The target is a bacterial DUF1579 domain-containing protein.

Target sequence: MPPVCKRMPNKYKPPPSGPLEHVLPRPCTSGRMSGMANEHEALAVFLGDWSASGTAYGADRQGTEWRSVHSSRWHTGDFFVVQDERANGPFDTMSFLGWDPERETYFSWSIENHGFAREYLVRRDGQVWTFSGETERATITFSADGRTQTHHWEFRPDDAWVTLCDRVATRVD

Starting binder, the first baseline: MTKEETRAYVKRKFEEILEEFERTGKLPVTKREFDRLIRELRSAGNSNDGRIRYLVFVLSFAFWPQGED

Predicted starting complex, target first:
């Protein structure tokens, strides 16, 4: 989950469910993944314990090694995934992922230890999950075997998107 | 100061810290001072300003020691 977020105003609007619902494929699941027939079950790819490492890009452009571990579990009832990330770095982040059946979109909320809360609209296309906020965005791409996540995170501090961090998370369970 | 004035002040201070760090490779204030500015920002409330959030991210890494216990 992305580590830093500004609190979104209460008027954030999810995208309409119309034509995008028609375009979003229902995954053609393998026999092992037949549970991918509904959107809540698609969130299961995030579950488990993960060890992440990569680079956070700071002011000096050289980047700083950023390591973390995170654990993702179903919240009671199996509708939402809760992720708790602890880093060997300045940010600890707790996140939620869900599917909104009325808006027919995924969403994410996160909070972190500098007091910011973040809301993202989330889209899935196959193994690629995109997180879109007002001034931050991310792409998380799962490997075919589901054991690796590649994170690309960007901020928009002015009018251009700049890379914030690139990390790879590997399943440890 | 108003909440908006406080956010503007803190943003300006973060910009100055970043500019000096980029120019010299040295942080011009201590981590204690940076943490104080974070607390001032929090007391003024959250902001939709993407630049402030970016500054918090990059400066937090700049002030964070690698490999410390």
């Amino acid at each position: 989950m992305p580590p830093v977020c500004k609190r979104m105003p209460n008027k954030y609007k999810p995208p309409p469910s119309g034509p995008l619902e028609h375009v979003l494929p229902r995954p053609c699941t393998s026999g092992r993944m037949s549970g991918m027939a509904n959107e809540h079950e698609a969130l299961a790819v995030f579950l488990g314990d993960w060890s992440a490492s990569g680079t956070a890009y700071g002011a000096d452009r050289q980047g700083t090694e950023w390591r973390s571990v995170h654990s993702s579990r179903w919240h009671t009832g199996d509708f939402f995934v809760v992720q708790d990330e602890r880093a060997n770095g300045p940010f600890d982040t707790m996140s939620f992922l869900g599917w909104d059946p009325e808006r027919e979109t995924y969403f994410s909320w996160s909070i972190e230890n500098h007091g910011f809360a973040r809301e993202y609209l989330v889209r899935r296309d196959g193994q690629v999950w995109t997180f879109s906020g007002e001034t931050e965005r991310a792409t998380i791409t799962f490997s075919a075997d589901g054991r690796t996540q590649t994170h690309h995170w960007e901020f928009r501090p002015d009018d251009a998107w700049v890379t914030l961090c690139d990390r790879v998370a590997t399943r440890v369970d | 100061m108003t909440k908006e004035e406080t956010r503007a002040y803190v943003k300006r201070k973060f910009e100055e810290i970043l500019e000096e760090f980029e120019r010299t490779g040295k942080l011009p204030v201590t981590k204690r001072e940076f943490d104080r500015l974070i607390r001032e920002l929090r007391s003024a409330g959250n902001s939709n300003d993407g630049r402030i959030r970016y500054l918090v991210f990059v400066l937090s890494f700049a002030f964070w020691p690698q490999g410390e216990d």

Every structure and every verdict on binding below comes from computation; none has been measured at the bench.

Is binding to the target preserved in the N48I, V58W, W64Q variant?

Result: Yes, it's predicted to be essentially preserved, and the baseline stands. Ile48, in a loop, only grazes the target's Glu134 and Thr135, as Asn48 does. On helix 3, Val58 rests on the target's Gly58, and Trp58 reaches Ala59 as well. Gln64 loses Trp64's contact with the target's Pro90 and keeps only a light touch on Asn88 and Gly89. The wider surface at 58 may offset the smaller one at 64, but the three substitutions are not separated.

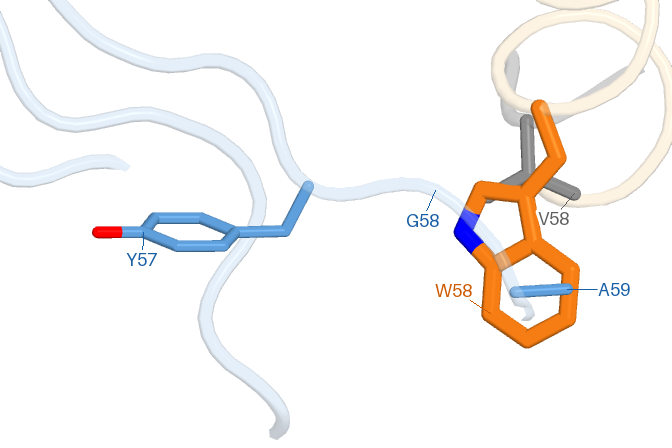
Close-up of V58W, with the old side chain in gray, the new one in orange and the target's Tyr57, Gly58 and Ala59 in blue. Each close-up shows one of several predicted models, with close polar atoms joined by dashes; a bond that most other predictions lack is treated as absent in the text.

Is the E22I, Y54L, F61Y variant worse at binding than the baseline?

Result: Yes, it's predicted to be far worse, and it is dropped. In the baseline, Glu22 on helix 1 lies on the target's Ala59. On helix 3, Tyr54 covers the target's Phe155, Pro157 and Val162, while Phe61 sits among Ala56, Trp66, Pro90 and Phe91. The variant's placement is too uncertain for its new contacts to be read. Tyr61 would bring a polar hydroxyl to a largely nonpolar patch, a possible cost, but the blame can't be divided among the three.

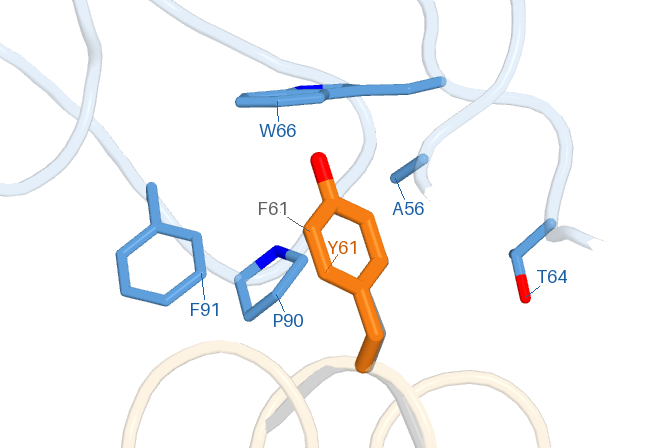
Close-up of F61Y, with the variant laid onto the earlier design's pose and the target's Ala56, Thr64, Trp66, Pro90 and Phe91 drawn.

Is the L18W variant predicted to bind the target more strongly?

Result: No, it appears comparable, so the baseline is unchanged. Leu18, on helix 1, makes only slight contact with the target's Ala59; Trp18 sits firmly against it. Ala59 is small, so a large aromatic side chain probably finds little extra surface there.

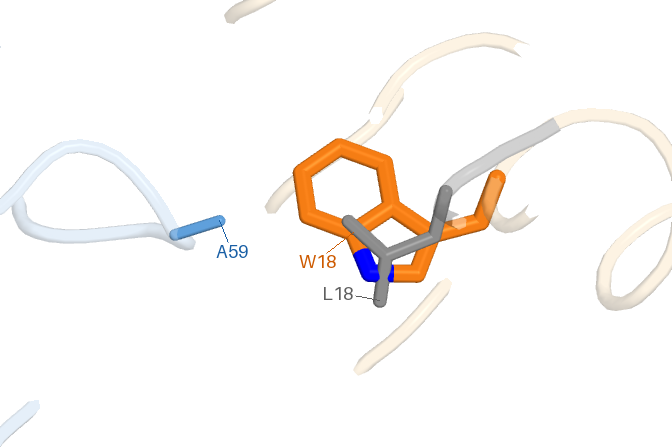
Close-up of L18W beside the target's Ala59.

Is binding to the target preserved in the D49E, R51D variant?

Result: Yes, it's essentially preserved in the prediction, though not improved, and the baseline stays. Residue 49, in a loop, has no lasting contact with the target as either Asp or Glu. Arg51, on helix 3, lies on the target's Pro157 and forms a salt bridge with Asp158. Asp51 gives up that bridge, since two acids can't pair in this way, and only brushes Phe155 and Pro157. The binder also shifts, and its Arg42 now meets the target's His114. That may compensate, but the contacts don't settle it.

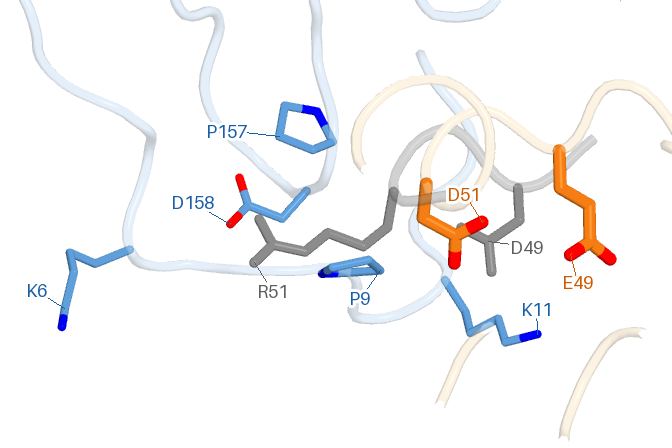
Close-up of R51D and D49E, with the target's Lys6, Pro9, Lys11, Pro157 and Asp158 drawn.

Is the L18F, E22Q variant worse at binding than the baseline?

Result: No, they're predicted to be comparable, and nothing is carried forward. Both residues are on helix 1, near the target's Ala59. Phe18 makes a fuller contact with it than Leu18 does, while Gln22 makes a weaker one than Glu22. One small gain and one small loss may cancel.

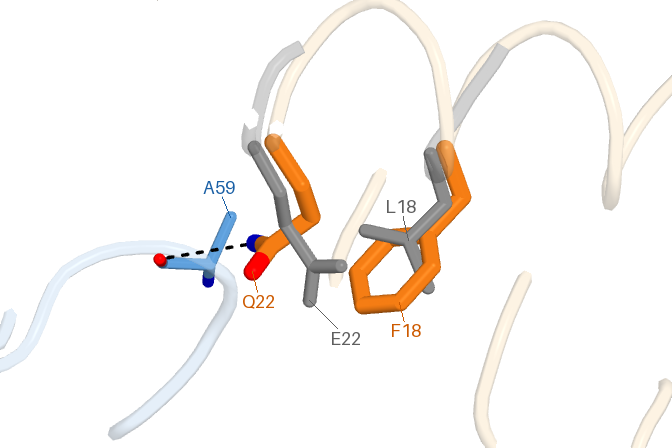
Close-up of E22Q and L18F beside the target's Ala59.

Is the L18V variant predicted to bind the target more strongly?

Result: No, it appears comparable, and the baseline remains. Val18 rests on the target's Ala59, which Leu18 scarcely reaches. Elsewhere, the binder's Phe21 gains contact with the target's Asp60, and Tyr54 loses Val162. As with Trp18, a better contact with one small residue seems to count for little.

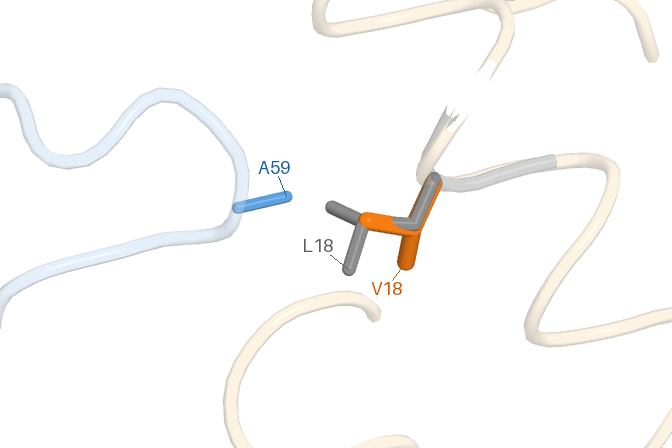
Close-up of L18V beside the target's Ala59.

Is binding to the target preserved in the F14L, S47N, I52L variant?

Result: Yes, it's predicted to be essentially preserved, with no gain to carry forward. Residue 14, on helix 1, has no lasting contact with the target before or after. Asn47, in a loop, and Leu52, on helix 3, each come lightly against the target's Phe116, which Ser47 and Ile52 do not. Tyr54 loses its contact with Val162. These changes are slight, in keeping with the flat outcome.

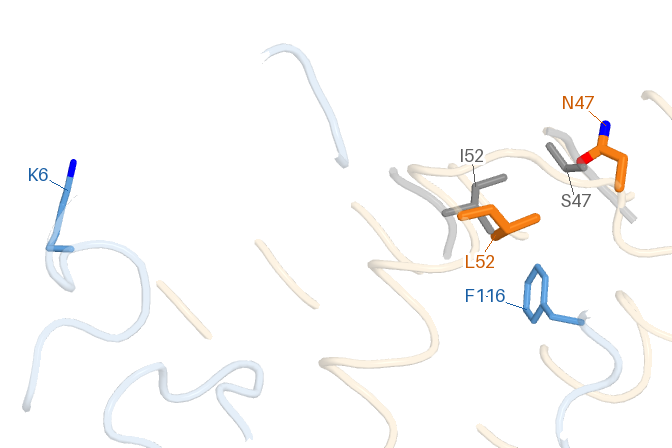
Close-up of S47N and I52L, with the target's Lys6 and Phe116 drawn.

Is the F57N, F61Y, Q66Y variant worse at binding than the baseline?

Result: Yes, it's predicted to be worse, and it is set aside. On helix 3, Phe57 is surrounded by the target's Ala56, Trp66, Phe91, Phe155 and Leu164, and Phe61 shares the first three and adds Pro90. Gln66 only skims Thr64. No reliable placement emerges for the variant, so its contacts stay unknown. Asn57 would put a polar amide where the target is greasy, a likely penalty, though the trial doesn't isolate it.

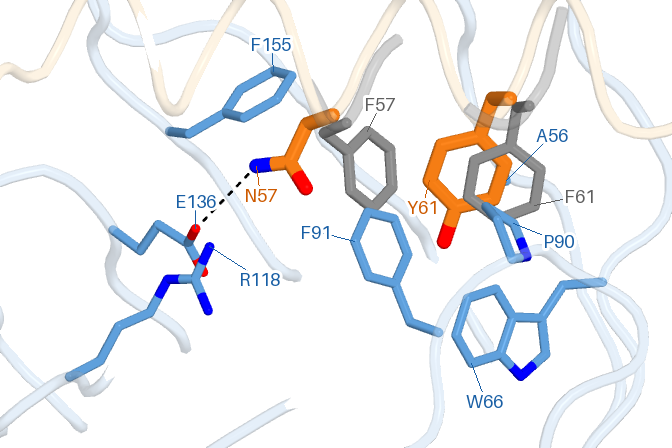
Close-up of F57N and F61Y, with the target's Ala56, Trp66, Pro90, Phe91, Arg118, Glu136 and Phe155 drawn.

Is the F21A, E22V, F61L variant predicted to bind the target more strongly?

Result: No, it appears comparable, and the baseline holds. On helix 1, Ala21 loses Phe21's contact with the target's Ala59, while Val22 moves from Ala59 to Asp60. On helix 3, Leu61 keeps Ala56 and Phe91 but loses Trp66 and Pro90. The binder's Asn46 gains the target's Gly115, and Tyr54 loses Val162. Leu61 is still nonpolar, which may be why this smaller side chain is tolerated.

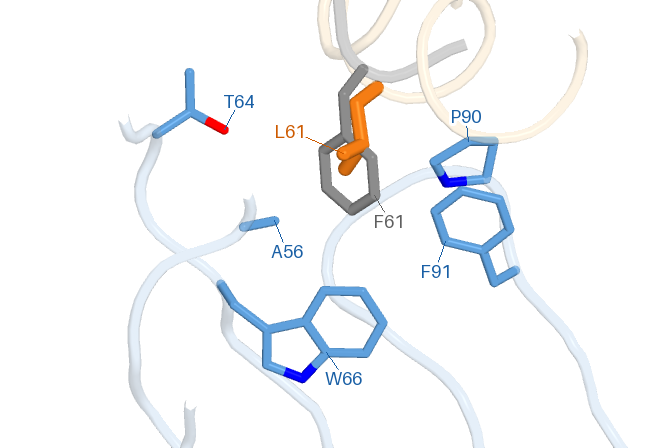
Close-up of F61L, with the target's Ala56, Thr64, Trp66, Pro90 and Phe91 drawn.

Is binding to the target preserved in the L18M, F57L, F61W variant?

Result: No, it's predicted to be reduced, and the baseline is kept. Leu18 barely meets the target's Ala59, whereas Phe57 and Phe61 are both buried against its aromatic patch around Trp66 and Phe91. The variant has no trustworthy placement from which to read new contacts. Leu57 would replace a flat aromatic ring with a smaller side chain, which may cost contact, but Met18 and Trp61 change at the same time.

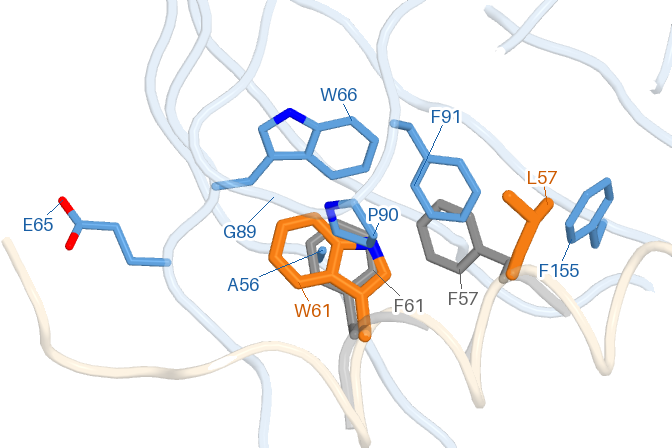
Close-up of F61W and F57L, with the target's Ala56, Glu65, Trp66, Gly89, Pro90, Phe91 and Phe155 drawn.

Is the Q66Y variant worse at binding than the baseline?

Result: No, they're predicted to be comparable, so the baseline stays. Gln66, near the end of helix 3, makes a marginal contact with the target's Thr64, and Tyr66 makes none that lasts. Little is lost because little was there.

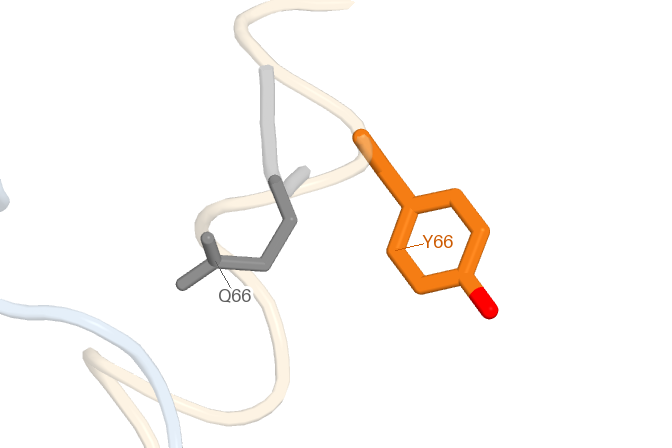
Close-up of Q66Y, with the old binder laid onto the new pose and no target residue close enough to be drawn.

Is the P65K variant predicted to bind the target more strongly?

Result: Yes, it appears to bind more strongly, and Lys65 is carried into a new baseline. Pro65, late in helix 3, has no lasting contact with the target. Lys65 comes lightly against the target's Asp60, Gly63 and Thr64, and the neighboring Trp64 of the binder gains Thr64 too. A positive charge near the acidic Asp60 is a plausible source of the gain.

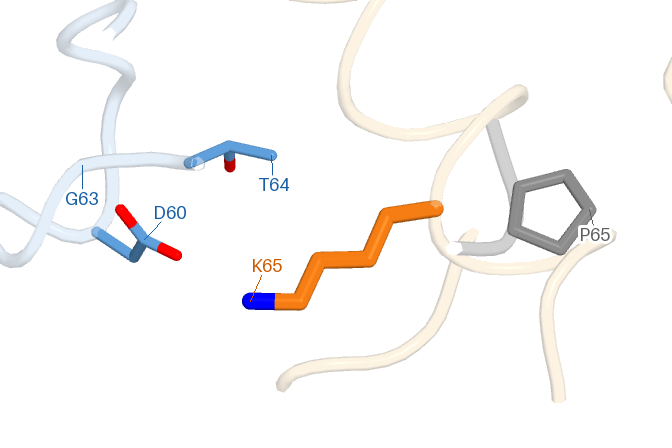
Close-up of P65K, with the target's Asp60, Gly63 and Thr64 drawn.

Is binding to the target preserved in the S60T, F61V variant?

Result: No, it's predicted to be reduced, and the Lys65 baseline stays. On helix 3, Ser60 touches the target's Pro90 and Phe91 and hydrogen-bonds to His114; Thr60 keeps the first two but loses the hydrogen bond. Phe61 spans Ala56, Thr64, Trp66, Pro90 and Phe91, while Val61 reaches only Gly58 and Phe91. Phe57 loses Ala56, and a backbone hydrogen bond between Arg51 and Pro157 disappears. Val61 is probably too small to cover the patch, but S60T may share the blame.

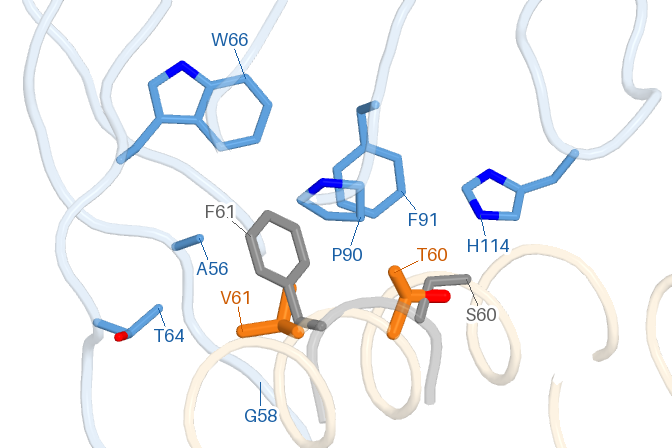
Close-up of F61V and S60T, with the target's Ala56, Gly58, Thr64, Trp66, Pro90, Phe91 and His114 drawn.

Is the E22I, R51M, Y54L variant worse at binding than the baseline?

Result: Yes, it's predicted to be worse, and it goes no further. Ile22 has a weaker hold on the target's Ala59 than Glu22. Met51 keeps Pro157 but, being uncharged, can't keep the salt bridge with Asp158; the backbone hydrogen bond to Pro157 goes as well. Leu54 retains Leu164 and loses Pro157, and Phe57 loses Phe155. Several contacts weaken together, so no single substitution can be held responsible.

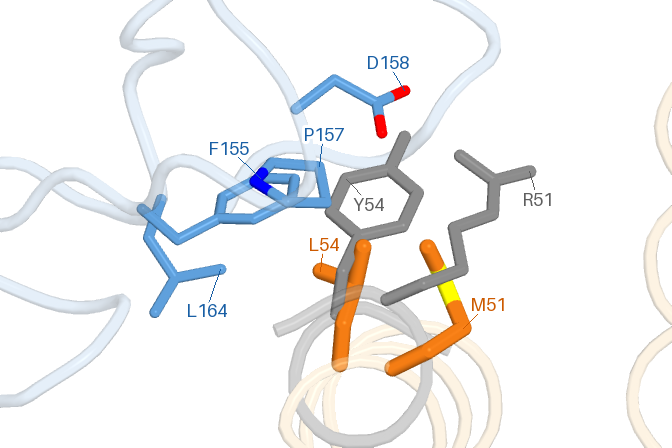
Close-up of Y54L and R51M, with the target's Phe155, Pro157, Asp158 and Leu164 drawn.

Is the L41I, F61W variant predicted to bind the target more strongly?

Result: Yes, it appears to bind more strongly, and both substitutions join Lys65 in the new baseline. Ile41, on helix 2, touches the target's Phe116 more lightly than Leu41. Trp61 keeps Ala56, Thr64, Trp66 and Pro90, and trades Phe91 for Gly89. The binder's Arg53 gains a hydrogen bond to the backbone of Ala117, while its Trp64 loses Thr64. Trp61's broad aromatic surface may suit this patch, but the pair is not separated.

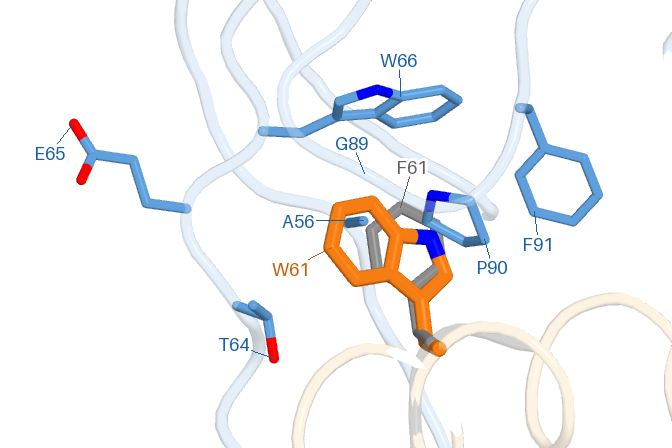
Close-up of F61W, with the target's Ala56, Thr64, Glu65, Trp66, Gly89, Pro90 and Phe91 drawn.

Is binding to the target preserved in the V58K variant?

Result: Yes, it's predicted to be essentially preserved, but not improved, so Val58 stays in the baseline. Lys58 still lies on the target's Gly58 and Ala59, and its side chain adds hydrogen bonds to the backbone of Tyr57 and Gly58. Its own backbone also bonds with that of Ala59. Meanwhile Arg53 swaps its hydrogen bond at Ala117 for contact with Phe116, and Phe57 loses Phe155. Those losses may offset the new polar contacts.

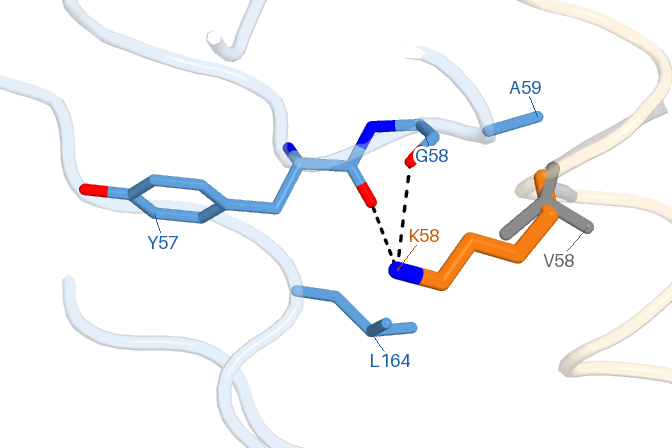
Close-up of V58K, with the target's Tyr57, Gly58, Ala59 and Leu164 drawn.

Is the R42Y, I52A, V58K variant worse at binding than the baseline?

Result: No, it's predicted to be far better, and all three substitutions are carried forward. Lys58 makes the same new contacts as it does alone, with the same changes at Arg53 and Phe57. Tyr42, on helix 2, stays against the target's Gly115 but gives up Arg42's hydrogen bond to its backbone. Ala52, on helix 3, rests on Phe116, which Ile52 does not. Phe21 also gains Asp60, and Trp61 gains Gly58. Since V58K alone is comparable, the improvement seems to need R42Y, I52A or the combination; the contacts don't say which.

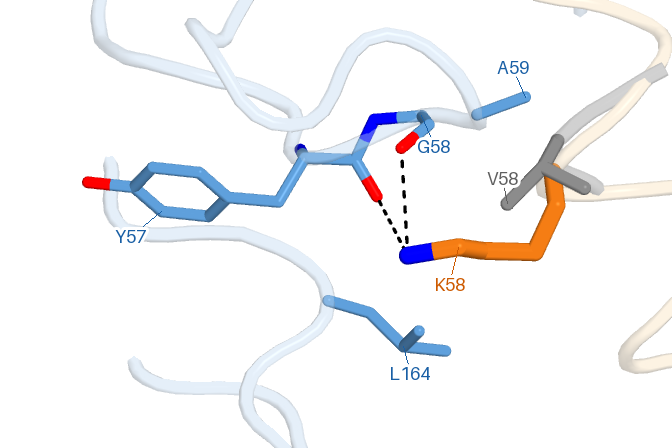
Close-up of V58K in the R42Y, I52A, V58K variant, with the target's Tyr57, Gly58, Ala59 and Leu164 drawn.

This last variant is the overall best, predicted to bind far better than the starting design. It carries L41I, R42Y, I52A, V58K, F61W and P65K: MTKEETRAYVKRKFEEILEEFERTGKLPVTKREFDRLIREIYSAGNSNDGRARYLVFKLSWAFWKQGED

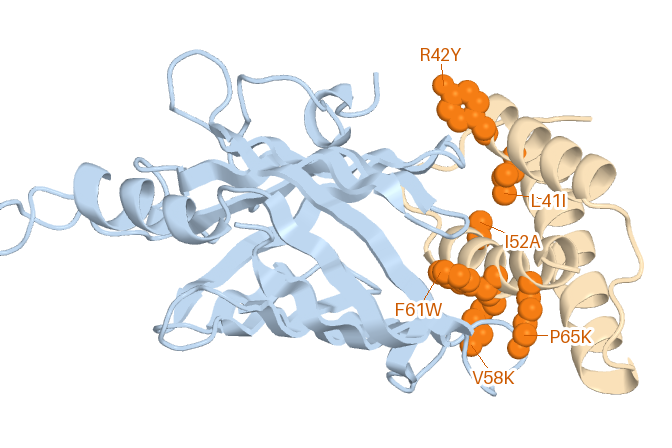
The whole final complex, with the target in pale blue, the binder in pale orange and the side chains that differ from the start shown as orange spheres.

What does this target want from a binder? The predictions favor a third helix that carries most of the interface. Positions 57 and 61 face the target's patch around Trp66 and Phe91 and call for large nonpolar side chains. Phe57 is best left alone, since both variants that replace it do worse, though always in company. At 61, Trp belongs to the best design and Leu is tolerated, while Tyr and Val appear only in weaker variants. Tyr54 also looks worth keeping beside Pro157 and Leu164, as both variants with Leu54 lose ground.

Charge helps at the edges. Lys65 suits Asp60, the clearest single gain, and Lys58 can reach the backbone of Tyr57 and Gly58, though it brings no gain alone. Arg51 pairs with Asp158, but its loss is tolerated in one variant and accompanies a decline in another. Tyr42 and Ala52 are favored only as part of a set. Position 18 is forgiving: Trp and Val alone change little. What to avoid, on these predictions, is polar or undersized side chains against the aromatic patch, and effort spent on positions that hardly meet the target.